Nanobody design against a Chloroflexota F420-dependent oxidoreductase

The target is a TIGR03668 family PPOX class F420-dependent oxidoreductase from unclassified Chloroflexota.

Target sequence: MSPSDDLLQQARVAHLATADPTGRPHVVPVCFAYVDRTIYTPLDLKPKRTSDPRRLRRVRNVLANGRAALVVDHYDEDWSRLSYVFVEGAAALVADAEEERRAVEALKAKYEQYRTVPIVGILRVRAERIVSWP

Starting nanobody, numbered sequentially: EVQLVESGGGLVQAGGSLRLSCAASGFTFSANTLYWYRQAPGKEREWVAAISALGEKGYADSVKGRFTISRDNSKNTVYLQMNSLKPEDTAVYYCNVLARGSGGGVRDYWGQGTQVTVSS

The predicted pose of the binder on its target:
């Protein structure tokens, strides 16, 4: 497994970037799973907010332009141990039952919280470009 | 063309039950998450429930334990069973899907809604 694949498999939080049609950026932390060069991030029903999965800015942005990027990183006070992986590509809501099943299985395997927190939609980012550092 | 048609609304006493239906056409029903929303007079439309293509169900806190969403893929229909109704459930109920229509893009589609009125 490549070093970028290791970080993508092990990291628990990614920072997902999307933009609206005018170029206004939006960046939020997300849970995710990485499978077959594709990032899957759930539209989950975490507590505390009006839980309308369709009003999420990242969903509206992806619907408008079909693009997303994300980064996972490791910060360490020993700077020789810093690293990150950047992924960008085509983004969409998953609209295929078999793809949704695989994505949900990967997310539930990675995060035990999804045994009780429902996943009612999934954004995907197909990795067109993966850049790792160092 | 994508069409969503809600039915089953009506007048009911508090504590009663209603079952709403939404008949869908013009998209691949079995591959899409279906949603119920509601809008009371003078309020913003609010999410009520969702059911994924895999049958995972999510509910707004205000309706958990009282409402049940379900789907029948053979009939292209999503349902909302509403039990223990309260006056605050009074609203127009809409079904919704985010689907690919004839224009090729993925968009929101809404039904015309069905009125639910809960009297005390």
């Amino acid at each position: 497994m490549s070093p970028s694949d290791d970080l993508l498999q092990q990291a628990r939080v990614a920072h997902l970037a999307t933009a609206d049609p005018t170029g206004r950026p939006h960046v939020v932390p997300v849970c995710f799973a990485y499978v077959d060069r594709t990032i899957y991030t759930p539209l989950d029903l975490k507590p505390k907010r009006t839980s309308d999965p369709r009003r999420l800015r990242r969903v509206r942005n992806v619907l408008a332009n079909g693009r997303a990027a994300l980064v996972v990183d490791h910060y360490d006070e020993d700077w020789s141990r810093l690293s990150y992986v950047f992924v960008e590509g085509a983004a969409a809501l998953v609209a295929d039952a078999e793809e949704e099943r695989r994505a949900v299985e990967a997310l539930k395997a990675k995060y035990e919280q999804y045994r009780t927190v429902p996943i009612v939609g999934i954004l995907r980012v197909r990795a067109e470009r993966i850049v790792s550092w160092p | 063309e994508v069409q969503l048609v809600e039915s089953g609304g009506g007048l009911v006493q508090a504590g009663g039950s209603l079952r709403l239906s939404c008949a869908a056409s013009g998209f691949t029903f079995s591959a899409n998450t279906l949603y119920w929303y509601r809008q009371a007079p003078g309020k913003e439309r609010e999410w009520v429930a969702a059911i994924s293509a895999l049958g995972e169900k999510g509910y707004a806190d205000s309706v958990k334990g009282r409402f049940t969403i379900s789907r029948d893929n053979s009939k292209n229909t999503v349902y909302l069973q509403m039990n223990s109704l309260k006056p605050e459930d009074t609203a127009v109920y809409y079904c919704n899907v985010l689907a690919r229509g004839s224009g090729g893009g993925v968009r929101d589609y809404w039904g015309q809604g069905t009125q639910v009125t809960v009297s005390s």

All structures and outcomes here are computed predictions, not measurements.

1. What does S52R+G58V do in the binder's CDR2? It brings a large predicted loss. Ser52 lies against the target's Val120, while Gly58 grazes Leu45 and Val120. The variant has no reliable modelled placement; larger side chains may crowd this surface.

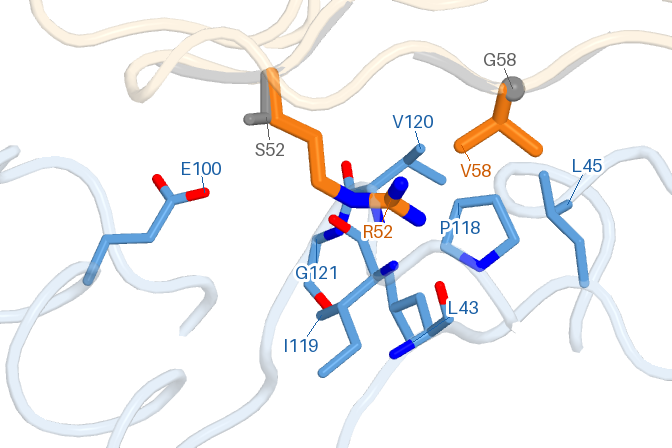
S52R+G58V overlaid on the earlier pose near target Leu45 and Val120, with old side chains gray, new ones orange and target residues blue. Throughout, dashed lines are the polar contacts of just the one model drawn; a bond that most other predictions lack is treated as absent in the text.

2. How does A53H+D108Y fare? It ranks far worse, with no dependable binding pose. In CDR2, Ala53 just reaches the target's Glu100; in CDR3, Asp108 forms a salt bridge with the target's Arg54. Tyrosine cannot keep that charge pairing, though either change could be responsible.

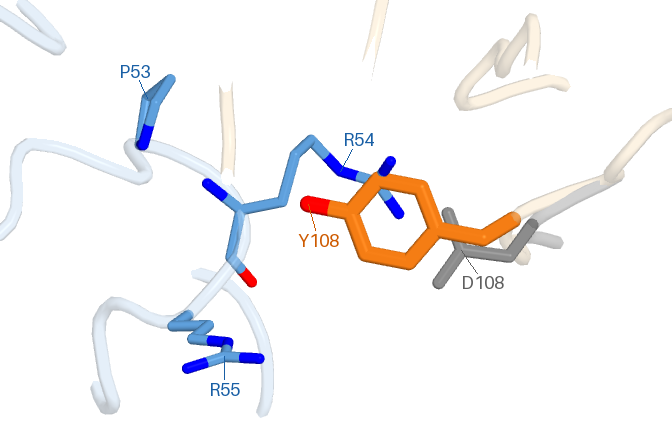
D108Y overlaid on the earlier pose near target Arg54 and Arg55.

3. What about S52R+D108W? This variant is predicted to bind far worse and cannot be placed with confidence. It enlarges the small residue beside target Val120 and removes the acid paired with target Arg54, both plausible costs.

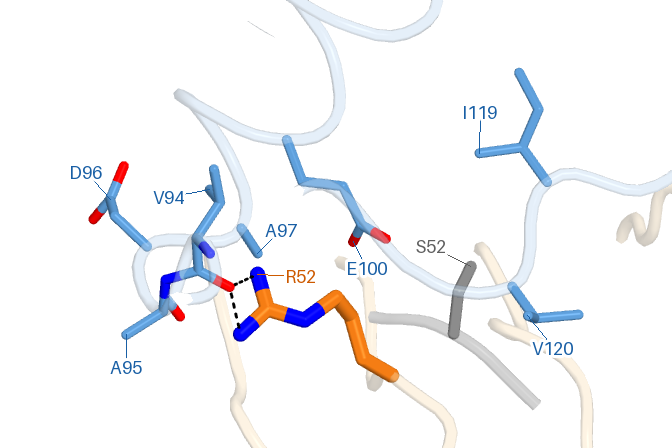
S52R near target Glu100, Ile119 and Val120.

4. What follows from N96L+D108E in CDR3? The pair is computed to be strongly unfavorable, leaving the pose uncertain. Binder Asn96 and Asp108 both engage the target's Arg54. Glutamate keeps the charge, but leucine cannot supply asparagine's side-chain hydrogen bond, which may matter here.

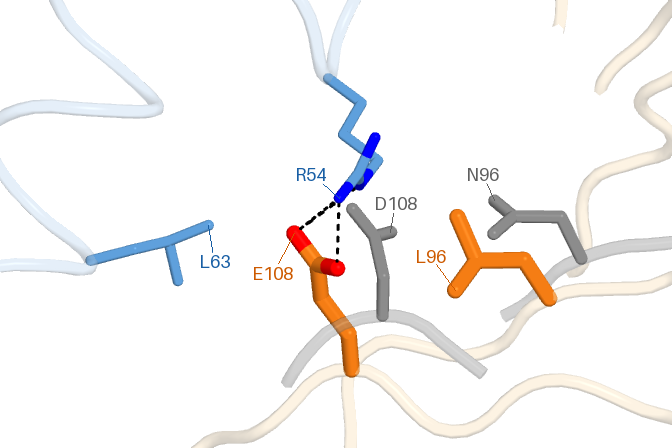
N96L+D108E beside target Arg54 and Leu63.

5. How does E56N in CDR2 compare? Predicted affinity is much lower, and no convincing pose emerges. Binder Glu56 makes a salt bridge with target Lys108 and a hydrogen bond to the backbone of Ile119. This design appears to rely on links that the shorter, neutral asparagine cannot reproduce.

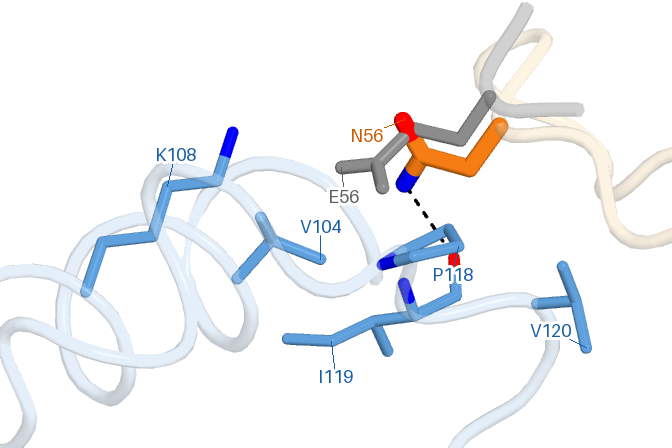
E56N near target Lys108 and Ile119.

6. What happens with L54I+V106Q? There is a predicted gain, and this becomes the best design so far. In CDR2, Ile54 keeps leucine's contacts with the target helix at Glu100, Arg101 and Val104, and adds Ala97. In CDR3, Gln106 trades valine's contact with target Leu63 for a hydrogen bond to the backbone of Leu93. Binder Ser52 and the Ala53 backbone now hydrogen-bond to target Glu100, and Ala53 meets Ala97, suggesting a closer fit along the helix.

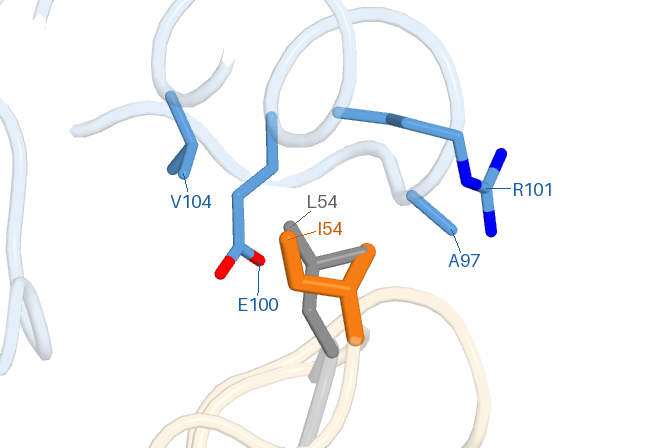
L54I against target Ala97, Glu100, Arg101 and Val104.

7. Where does S30T+S52A rank? It ranks worse than the best design so far. Position 30 in CDR1 only brushes target Ala97 as either serine or threonine. Ala52 lacks the hydroxyl that bonds to target Glu100 and makes only faint contacts, the likelier source of the loss.

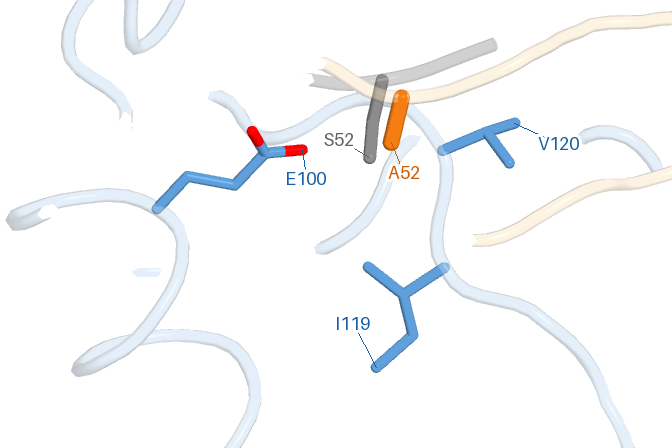
S52A near target Glu100, Ile119 and Val120.

8. What is the effect of Y35D+E56N? The variant is predicted to bind better, and both changes carry forward. In CDR1, Asp35 keeps tyrosine's contact with target Arg54 and adds a salt bridge. Binder Thr33 and Trp47 also meet that arginine, while Asn96 releases it and Asp108 switches to target Arg55. Asn56 gives up the bonds to target Lys108 and Ile119. Since E56N alone is a large predicted loss in the starting design, Asp35 or the changes from variant 6 may compensate.

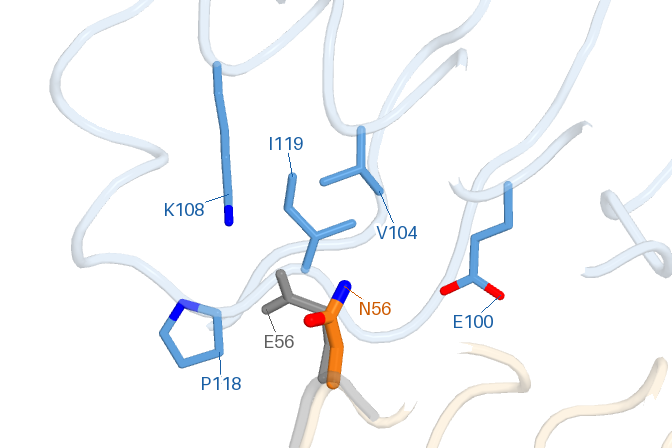
E56N near target Val104, Lys108 and Ile119.

9. How about L98F+Q106D in CDR3? A large predicted loss follows, with no trustworthy pose. Binder Leu98 nestles against target Arg55, Leu63 and Leu93, and Gln106 bonds to the Leu93 backbone. Phenylalanine may be too bulky, while aspartate is shorter than glutamine and lacks its side-chain hydrogen-bond donor.

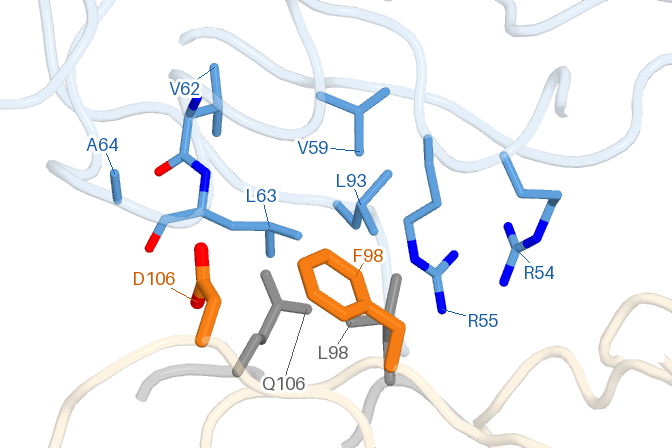
L98F+Q106D overlaid on the earlier pose near target Arg55, Leu63 and Leu93.

10. What comes of A31P+L98T? Predicted affinity is about the same, and neither change is kept. In CDR1, proline loses Ala31's backbone hydrogen bond with target Asp96. The smaller Thr98 still reaches target Leu63 and Leu93, but not Arg55. Binder Ile54 loses target Val104 and gains a backbone hydrogen bond to Glu100, so these shifts may balance out.

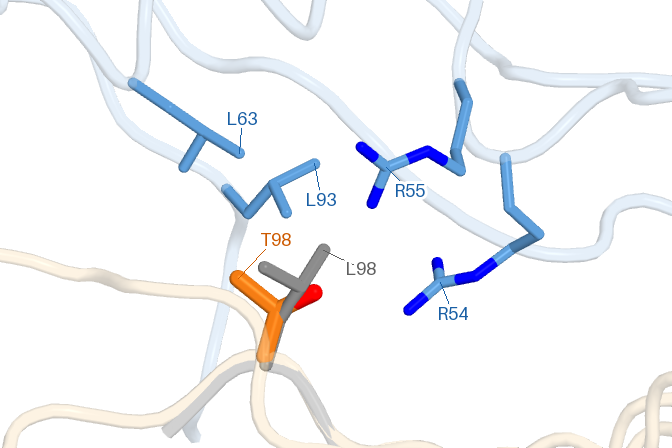
L98T near target Arg55, Leu63 and Leu93.

11. How does T33P+G58N perform? It is computed to be strongly unfavorable, without a credible pose. Thr33 in CDR1 rests against target Arg54, and Gly58 lies close to target Leu45 and Val120. Proline could distort the backbone, or asparagine could crowd the space beside the glycine.

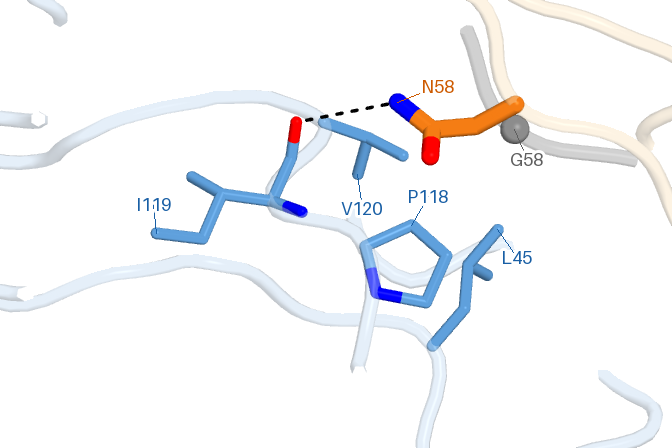
G58N near target Leu45 and Val120.

12. What does I54L, a return to the starting residue, do? It ranks far worse. Leucine still meets target Ala97, Glu100 and Arg101 but loses Val104. Isoleucine's branching nearer the backbone may fit the helix better. The missing contact alone does not explain so large a drop, since variant 10 loses it too.

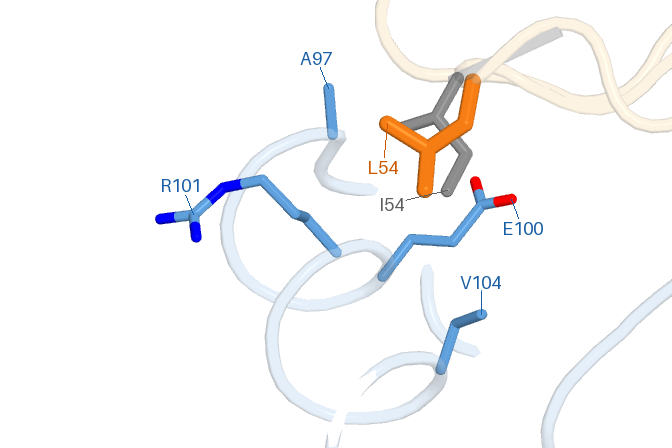
I54L beside target Ala97, Glu100, Arg101 and Val104.

13. And A53N+G58N in CDR2? Predicted affinity falls sharply, and the binder's placement is unresolved. Ala53 sits against target Ala97 with its backbone bonded to Glu100, so there may be little room for asparagine. The change from Gly58, near target Leu45 and Val120, recurs from variant 11 and is also suspect.

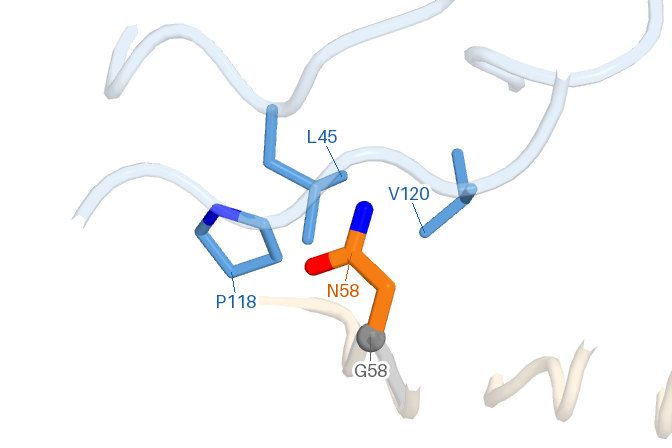
G58N overlaid on the earlier pose near target Leu45 and Val120.

14. What results from S52A+D108M? The variant is predicted to bind worse. Ala52 again forfeits the hydrogen bond to target Glu100. Met108 replaces a salt bridge to target Arg55 with uncharged contact against Arg54, which binder Trp47 no longer reaches. Either missing polar link could contribute.

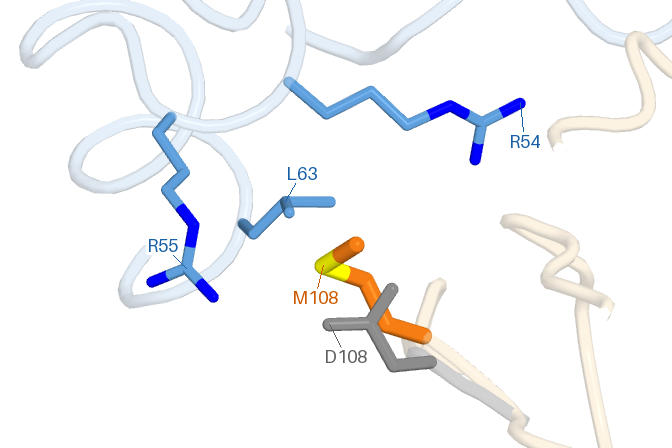
D108M near target Arg54 and Arg55.

15. How does D108E fare alone? It gives a predicted gain and becomes the best design so far. Glutamate keeps the salt bridge to target Arg55 and adds one to Arg60, probably thanks to its longer reach. Binder Leu98 now touches target Arg54, while Thr33 and Trp47 lose it. The loss in variant 4 may therefore reflect N96L or the different surrounding design.

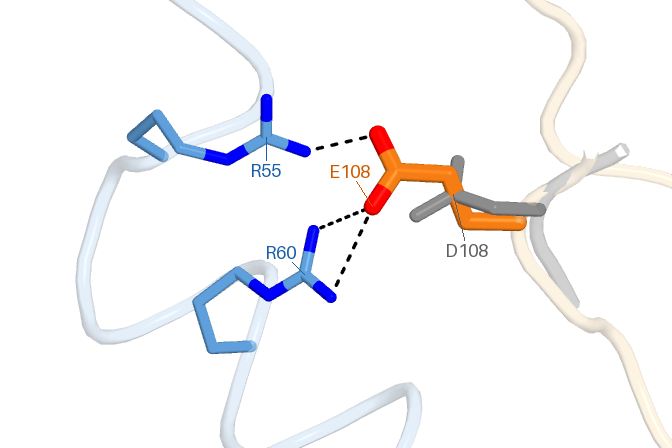
D108E with target Arg55 and Arg60.

16. What does I54K+E108R do? It ranks far worse, and no pose is well supported. Lysine puts a positive charge where Ile54 fits the target helix near Arg101. Arginine replaces the acid paired with target Arg55 and Arg60. Repulsion is plausible at both sites.

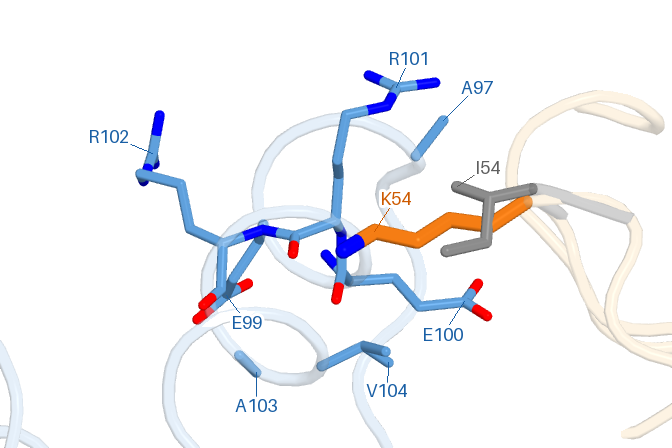
I54K overlaid on the earlier pose near target Ala97, Glu100, Arg101 and Val104.

The best design overall is variant 15, carrying Y35D+L54I+E56N+V106Q+D108E. It is predicted to bind far better than the start, with a confidently modelled interface.

Final sequence: EVQLVESGGGLVQAGGSLRLSCAASGFTFSANTLDWYRQAPGKEREWVAAISAIGNKGYADSVKGRFTISRDNSKNTVYLQMNSLKPEDTAVYYCNVLARGSGGGQREYWGQGTQVTVSS

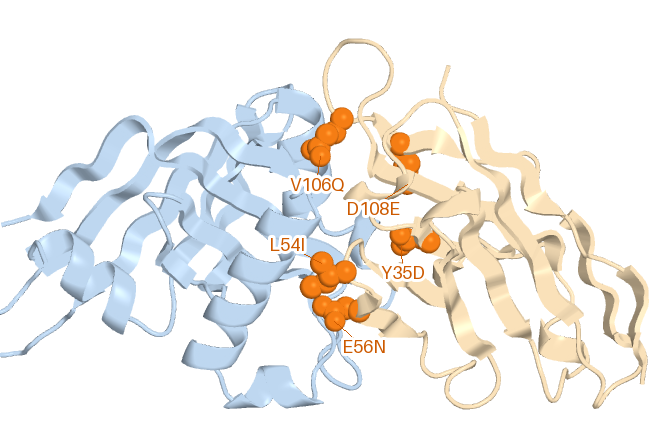
The final complex, with the target pale blue, the binder pale orange and side chains that differ from the start as orange spheres.

For this target, the predictions favor acids facing its arginines: binder Asp35 for Arg54, and Glu108 for Arg55 and Arg60. Along the target helix from Ala97 to Val104, they favor Ile54, a small Ala53 and the hydroxyl of Ser52. Binder Gln106 offers a hydrogen bond to target Leu93, beside a modest side chain, leucine or possibly threonine, at binder position 98. Framework Tyr37 and Trp47 hold the target's surface around Asp52, though neither is varied.

The clearest changes to avoid are leucine at binder position 54 and removing the acid at 56 from the starting design. Enlarging binder positions 52, 53 or 58, placing proline at 33, or losing the acid at 108 also looks unfavorable, but that evidence comes only from paired changes. Binder Arg100 remains close to target Arg124, a possible repulsion that no variant tests.